# Mutational analysis of an antibody Fv designed against a DUF3240 protein

The target is a bacterial DUF3240 domain-containing protein.

Target sequence: MKLIVVMSIEEYADHLRKLFITHKVPVYSEAPIQGFKLHQEQHEQDDWFVHRHLTIYSHLIFAFVAADKAQELLSAIENYSKENKLLNPIRAFQLAVENAV

Starting Fv, numbered sequentially along each chain: VH: DVQLQESGPSLVKPSQTLSLTCSVTGDPSSTEQGSWIRKFPGNRLEYMGYVFLLEEPEYNPSLKSRISITRDTSKNQYYLDLNSVTTEDTATYYCANGMLYYWGQGTLVTVSA VL: DIVLTQSPATLSVTPGNSVSLSCRASQSVLFKLHWYQQKSHESPRLLIKYISILMSGIPSRFRGRGRGTRFRLSINSVETEDFGMYFCQQRNIDPYTFGGGTKLEIK

Co-folded model of the target and the binder:
Amino acid sequence: MKLIVVMSIEEYADHLRKLFITHKVPVYSEAPIQGFKLHQEQHEQDDWFVHRHLTIYSHLIFAFVAADKAQELLSAIENYSKENKLLNPIRAFQLAVENAV
Amino acid sequence: DVQLQESGPSLVKPSQTLSLTCSVTGDPSSTEQGSWIRKFPGNRLEYMGYVFLLEEPEYNPSLKSRISITRDTSKNQYYLDLNSVTTEDTATYYCANGMLYYWGQGTLVTVSA
Amino acid sequence: DIVLTQSPATLSVTPGNSVSLSCRASQSVLFKLHWYQQKSHESPRLLIKYISILMSGIPSRFRGRGRGTRFRLSINSVETEDFGMYFCQQRNIDPYTFGGGTKLEIK
């Protein structure tokens, strides 16, 4: 069993929900979140592209799924991002579940 | 910062096509989805549909046979076409982003002979 | 389609008094209920997202509550700039729908 965690900007929330439905995820949870950015680097004053890589995440969606479904979802999210040329990166992870009650 | 502005005719005859343009200025990462909403006389709001990036548009089923929403990314514009209009399509038309944080000023379109 | 029923249709209030506006959904919309204000000659403005999260710049006298099918918008100590139309909106089930609105007017 794997835990799939997906973080995105809020604007993508409804689109990610539809992606989960399309891929037959039976149960998932979602929540708005408050992301924070800690810019501590003082030497990056002229690198305007840094801000494009520092997305502040405001939506969380997660589900506990079988390992093959987890891989299917990660691949689907990656393909979705590439095919649509998303300007705000989606971060998605799968984690092993060691114990559950 | 994002600004949206509707443009198009204010008067359309019945049976014609209503065509509107939404021009967007500002950060494109906040307007990857363009939405159209209309407000009828009597203050009723209707979500008409949207287009998101390169995906197929999504439409309100009540309009699906008559509506087309498209995007031109090179001009940073969204378009609404509503075919076969009647006087019941008289409304103020708004474009907005996907989360409806940013709205255009709205344009009143009157359908009359 | 999800029907959102707002009540009352019109609410007359003297500035300084508090009010509560109701929005009822025909079926659960989970937490995906939002509130908009529209003043005369203006576009709608998002006030509260996800039941209770105030948008930036919205005064703390506005408060949203509810869950599932029953939602309320409260305004403590109404000010003259608060008069106008208030709409609830759901974004849980396509098509997205708005309530019929409550007009807040001076008594």

All structures and binding outcomes here are computed predictions, untested by experiment.

## Variant 1

With VH p.Tyr50Met in place, the Fv is predicted to bind worse than the parent. This CDR-H2 tyrosine rests against target His15 and hydrogen-bonds to target Lys18. The variant cannot be modelled reliably, but methionine lacks both the ring and the hydroxyl, which probably explains the loss.

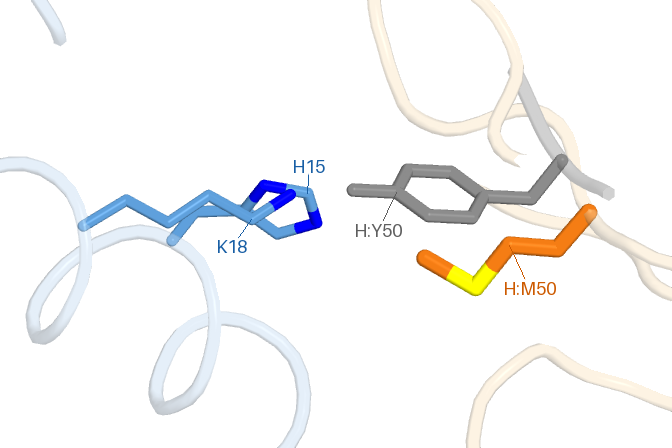
VH p.Tyr50Met, with the old side chain gray, the new one orange, and target His15 and Lys18 blue. Only one of the repeated predictions is pictured each time, with dashes for its possible hydrogen bonds; the text counts only contacts that most of the models share.

## Variant 2

The VH p.Phe52Trp/p.Glu58Leu, VL p.Arg91Phe/p.Tyr96Trp variant has a far looser predicted grip than the parent. VH Phe52 normally nestles among target Tyr12, His15 and Tyr80, and VL Tyr96 hydrogen-bonds to target Asp14; the other replaced residues only graze the target. Tryptophan may be too bulky at either site, although no dependable structure confirms this.

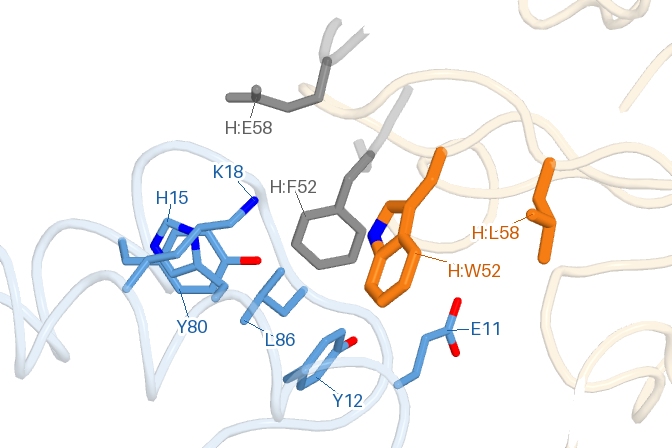
VH p.Phe52Trp/p.Glu58Leu beside target Tyr12, His15, Lys18 and Tyr80.

## Variant 3

Carrying VH p.Thr31Arg/p.Gln33Tyr/p.Glu55Ser and VL p.Phe31Arg, the Fv is expected to bind less readily. In the parent, VH Gln33 and Glu55 hydrogen-bond to target His15 and Tyr80, respectively, while VL Phe31 covers target Glu30 and Pro32. Any of these contacts could suffer, and the new arrangement is uncertain.

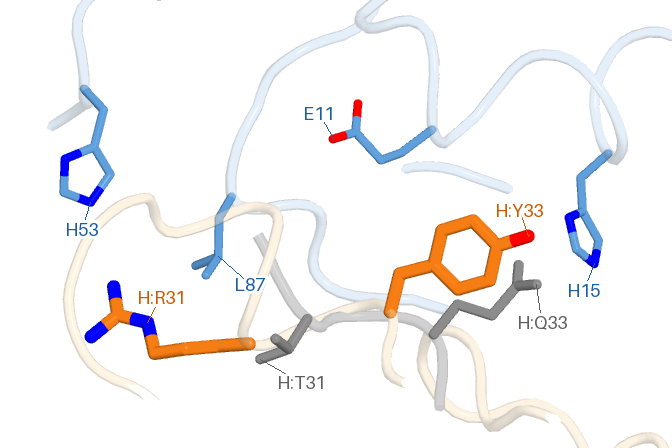
VH p.Thr31Arg/p.Gln33Tyr with target Glu11, His15 and Leu87.

## Variant 4

With VL p.Ile53Leu in place, predicted binding is about the same, and the parent is retained. Either isomer only brushes target Pro32, so this CDR-L2 position appears insensitive to the change in branching.

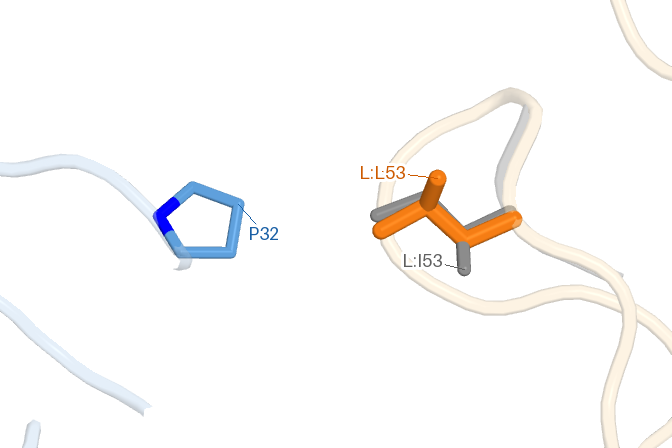
VL p.Ile53Leu beside target Pro32.

## Variant 5

The computed grip of the VH p.Ser29Asn/p.Tyr50Leu/p.Leu53Thr/p.Met99Tyr variant is far looser. VH Tyr50 again loses its ring and hydroxyl, while the other mutations alter residues lying against target Leu87 (VH Ser29), Asn84 and Leu86 (VH Leu53), and Glu10 and Glu11 (VH Met99). No trustworthy complex emerges, and the loss cannot be assigned to one mutation.

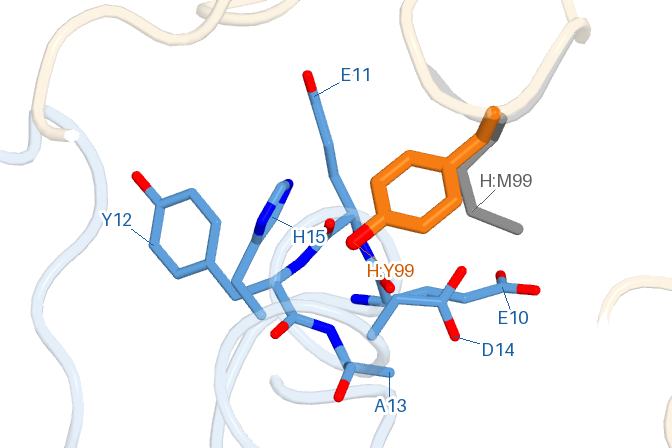
VH p.Met99Tyr laid onto the parent's pose, near target Glu10 through His15.

## Variant 6

Given VH p.Gln33Ala/p.Leu54Ile/p.Glu58Val and VL p.Asp94Gly, the Fv is predicted to bind less readily. Its placement is unresolved, but alanine cannot reproduce the side-chain hydrogen bond from VH Gln33 to target His15, nor glycine the salt bridge from VL Asp94 to target Lys18. Either loss could contribute.

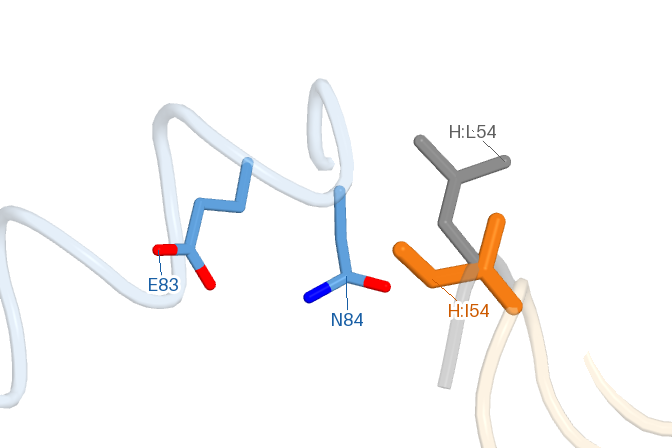
VH p.Leu54Ile beside target Glu83 and Asn84.

## Variant 7

With VL p.Phe31Leu alone, modelled binding is worse. The parent's CDR-L1 ring lies against target Glu30 and Pro32. Leucine's contacts cannot be established, but the result suggests that hydrophobicity is insufficient here and that reach or shape also matters.

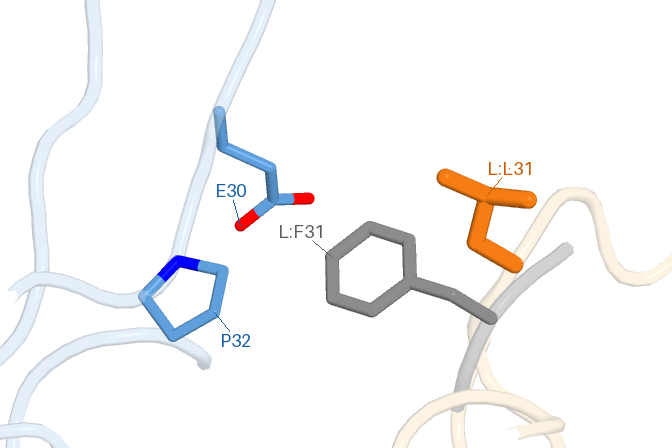
VL p.Phe31Leu with target Glu30 and Pro32.

## Variant 8

The VH p.Phe52Met variant's predicted hold is looser than the parent's. Target Tyr12, His15 and Tyr80 offer this CDR-H2 position an aromatic surface, which a rigid ring probably complements better than a flexible thioether. This inference rests on the parent, since the variant's geometry is uncertain.

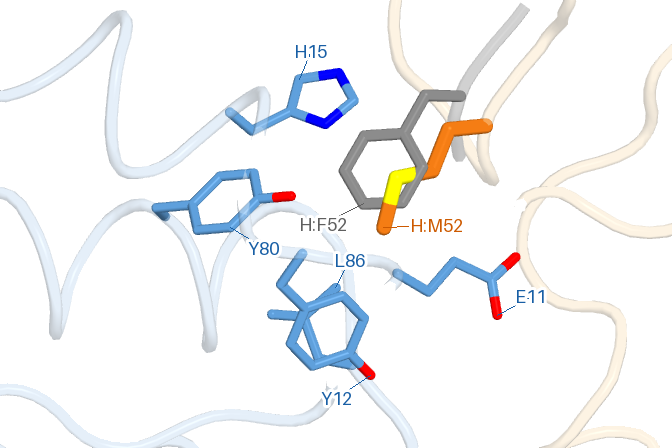
VH p.Phe52Met among target Tyr12, His15, Tyr80 and Leu86.

## Variant 9

Bearing VH p.Phe52Lys/p.Leu53Pro/p.Tyr101Thr and VL p.Phe31His, the Fv is expected to bind far less readily. Lysine would bring charge into the target's aromatic patch, proline could distort CDR-H2, and threonine may be too short to preserve the hydrogen bond from VH Tyr101 to target Glu10. Without a credible model, these remain possibilities.

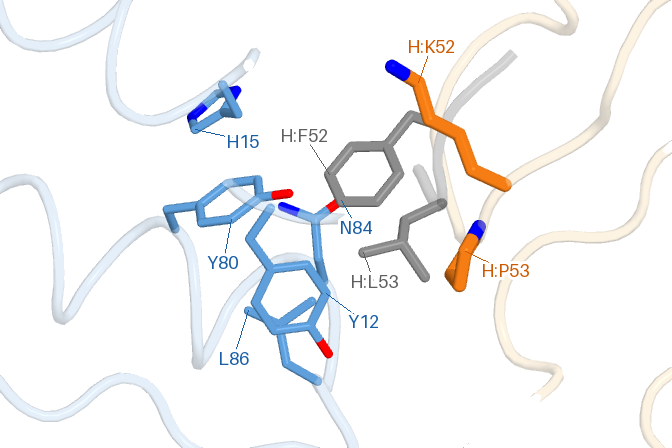
VH p.Phe52Lys/p.Leu53Pro with target Tyr12, His15, Tyr80, Asn84 and Leu86.

## Variant 10

With VH p.Glu32Met and VL p.Lys32Arg/p.Tyr50Thr/p.Asp94Asn in place, computed binding is worse. In the parent, VH Glu32 hydrogen-bonds to target Tyr12, Asn88 and the Leu87 backbone, a network methionine is unlikely to sustain. The VL mutations alter partners of target Glu30, Glu10 and Lys18, respectively. The new contacts are undetermined.

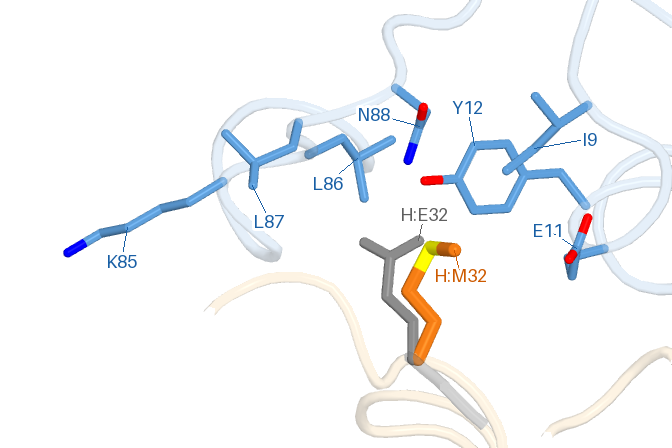
VH p.Glu32Met near target Glu11, Tyr12, Leu87 and Asn88.

## Variant 11

The VH p.Leu53Ala variant's predicted grip is far tighter, and it becomes the parent. Leucine contacts target Asn84 and Leu86, whereas alanine retains only Asn84. Its CDR-H2 neighbours gain, however: VH Phe52 now reaches target Leu86, and VH Leu54 settles against target Asn84 and Lys85.

Trimming the side chain apparently lets the loop seat more closely. Threonine and proline accompanied losses at this position, but both are larger than alanine and came with other mutations.

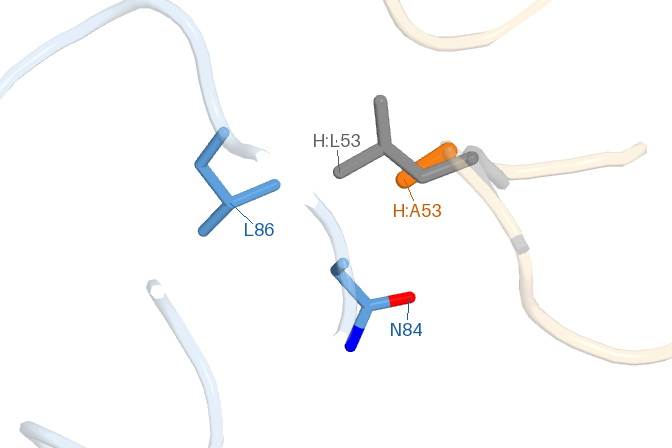
VH p.Leu53Ala beside target Asn84 and Leu86.

## Variant 12

Carrying VH p.Glu32Arg, the Fv is predicted to bind less readily than the new parent. Glutamate's hydrogen bonds to target Tyr12, Leu87 and Asn88 give way to bonds from arginine to the backbone of target Asn84 and Lys85. VH Pro28 and Ser29 lose contact with target Leu87, and VH Ser29 also loses its backbone bond to target Asn88.

The longer, positive side chain seems to displace CDR-H1. New contacts from VH Glu55 to target His15 and from VH Tyr101 to target Glu10 do not compensate.

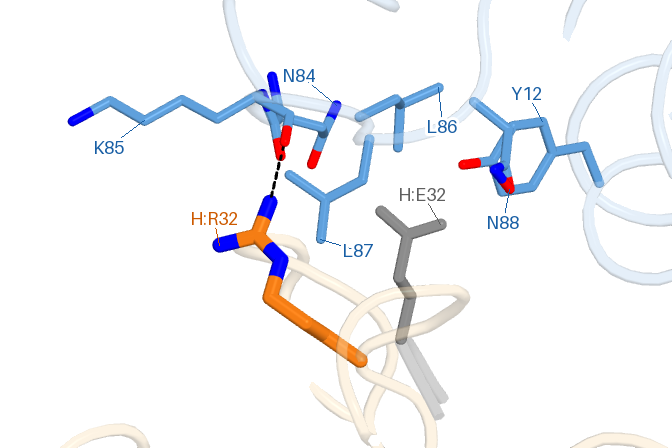
VH p.Glu32Arg with target Tyr12 and Asn84 through Asn88.

## Variant 13

With VH p.Glu32Arg/p.Phe52Ile and VL p.Tyr50Thr/p.Tyr96Ala in place, predicted binding is far worse. The arginine is already unfavourable alone. The other mutations remove rings facing the target's aromatic patch (VH Phe52), Glu10 and Pro32 (VL Tyr50), and Asp14 (VL Tyr96). The penalties may accumulate, though the complex cannot be placed with confidence.

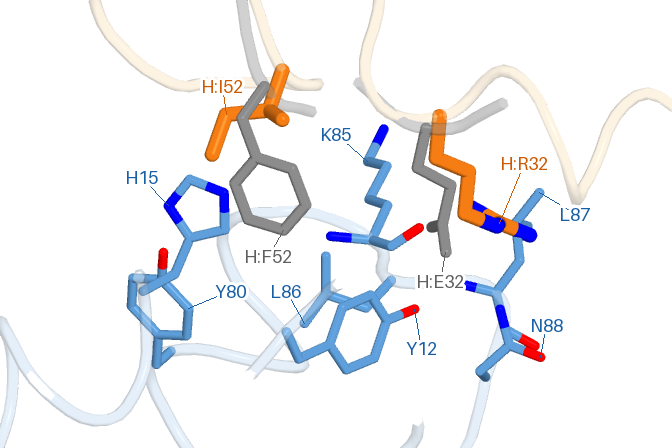
VH p.Glu32Arg/p.Phe52Ile laid onto the parent's pose, near target Tyr12, His15, Tyr80 and Lys85 through Asn88.

## Variant 14

The VH p.Met99Asn, VL p.Phe31Met/p.Lys32His variant has a tighter modelled grip and becomes the parent. VL Lys32 formed a salt bridge with target Glu30 but sat near the positive target Arg17. Histidine hydrogen-bonds to both and leans against the arginine, plausibly relieving repulsion. VL Met31 keeps target Glu30 and Pro32 and adds Ala31, perhaps because its unbranched chain reaches where leucine cannot.

VL Arg91 gains a salt bridge to target Asp14 and a backbone hydrogen bond to target Arg17. VH Asn99 only skims target Glu10 and Glu11, although the VH Gly98 backbone now bonds to the latter. VH Pro28 leaves target Leu87, and VL Tyr50 loses its hydrogen bond to target Glu10. No single mutation can be credited with the net gain.

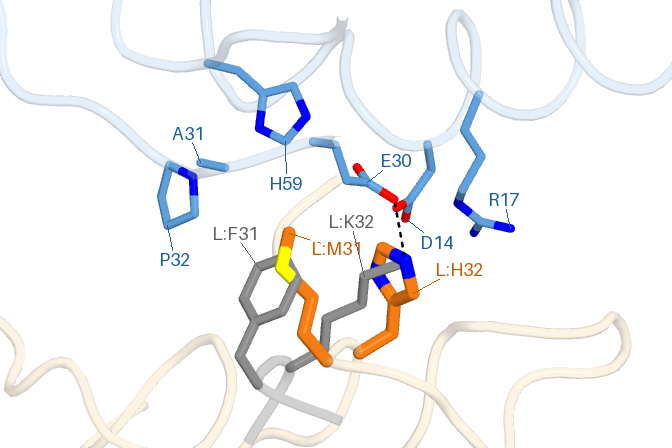
VL p.Phe31Met/p.Lys32His with target Asp14, Arg17, Glu30, Ala31 and Pro32.

## Variant 15

Given VH p.Ser30Arg/p.Leu54Arg and VL p.Leu30Tyr/p.Asn92Asp, the Fv is expected to bind more readily, and all these mutations are carried forward. Where serine scarcely met target Glu11, VH Arg30 lies against it and forms a salt bridge. VL Asp92 keeps the backbone bond to target Arg17 and adds a salt bridge. VH Glu32 no longer sits near the like-charged target Glu11, although it and VH Gly98 lose their backbone bonds to that residue.

VH Arg54 preserves leucine's contacts but brings positive charge near target Lys85, and VL Tyr30 makes no stable contact. Better charge pairing is a likely explanation, though the mutations are not tested separately.

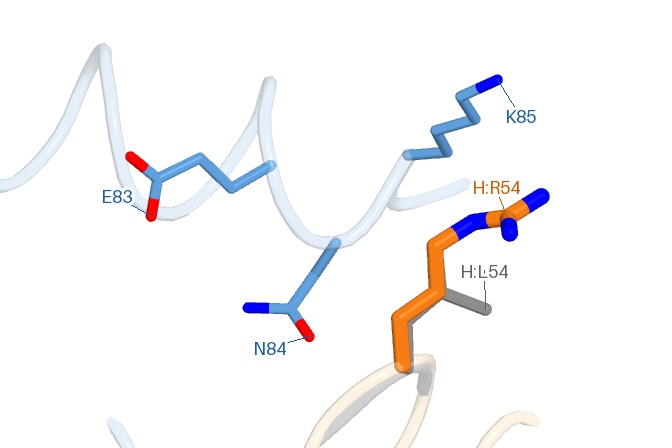
VH p.Leu54Arg beside target Glu83, Asn84 and Lys85.

## Variant 16

With VH p.Tyr50Ser/p.Asn99Lys and VL p.His32Lys in place, computed binding is far worse. Serine removes the ring that engages target His15 and probably cannot reach target Lys18, while VL Lys32 may restore repulsion with target Arg17. The model is too uncertain to show what VH Lys99 does.

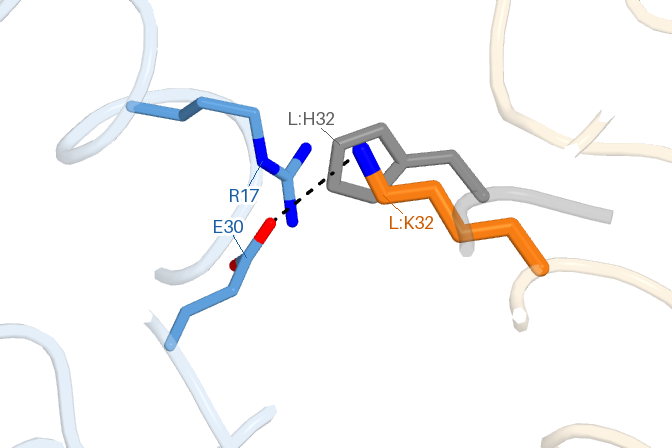
VL p.His32Lys with target Arg17 and Glu30.

## Final design and target preferences

Variant 15 is the best design overall, with a confidently modelled interface and far better predicted binding than the starting Fv. It carries VH p.Ser30Arg/p.Leu53Ala/p.Leu54Arg/p.Met99Asn and VL p.Leu30Tyr/p.Phe31Met/p.Lys32His/p.Asn92Asp.

Final sequence: VH: DVQLQESGPSLVKPSQTLSLTCSVTGDPSRTEQGSWIRKFPGNRLEYMGYVFAREEPEYNPSLKSRISITRDTSKNQYYLDLNSVTTEDTATYYCANGNLYYWGQGTLVTVSA VL: DIVLTQSPATLSVTPGNSVSLSCRASQSVYMHLHWYQQKSHESPRLLIKYISILMSGIPSRFRGRGRGTRFRLSINSVETEDFGMYFCQQRDIDPYTFGGGTKLEIK

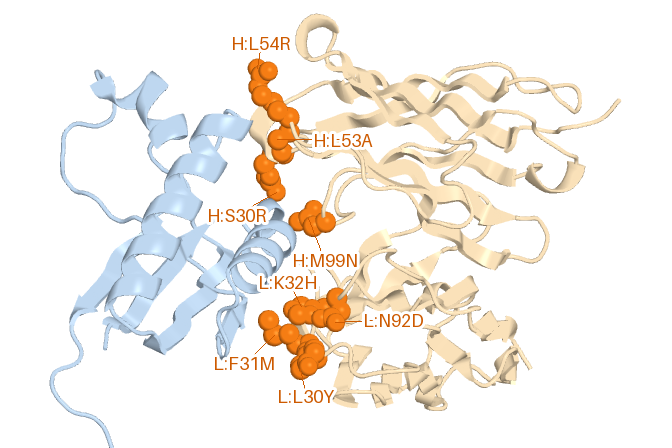
The final complex, with the target pale blue, the Fv pale orange and side chains that differ from the start as orange spheres.

The predictions most clearly favour aromatic VH Tyr50 and Phe52 against the target surface formed by Tyr12, His15, Lys18 and Tyr80, with a small alanine at VH 53 beside target Asn84. They also favour VH Glu32 as a hydrogen-bond acceptor for target Tyr12 and the Leu87–Asn88 loop.

Evidence from combined mutations favours complementary charges: VH Arg30 and VL Arg91 opposite target Glu11 and Asp14, and VL Asp92 and Asp94 opposite target Arg17 and Lys18. Histidine appears to suit VL 32, between target Arg17 and Glu30, and methionine or phenylalanine suits VL 31, over target Pro32.

The predictions argue against removing the rings at VH 50 and 52, reversing the charge at VH 32, or using leucine at VH 53 or VL 31. Less certainly, they disfavour lysine beside target Arg17.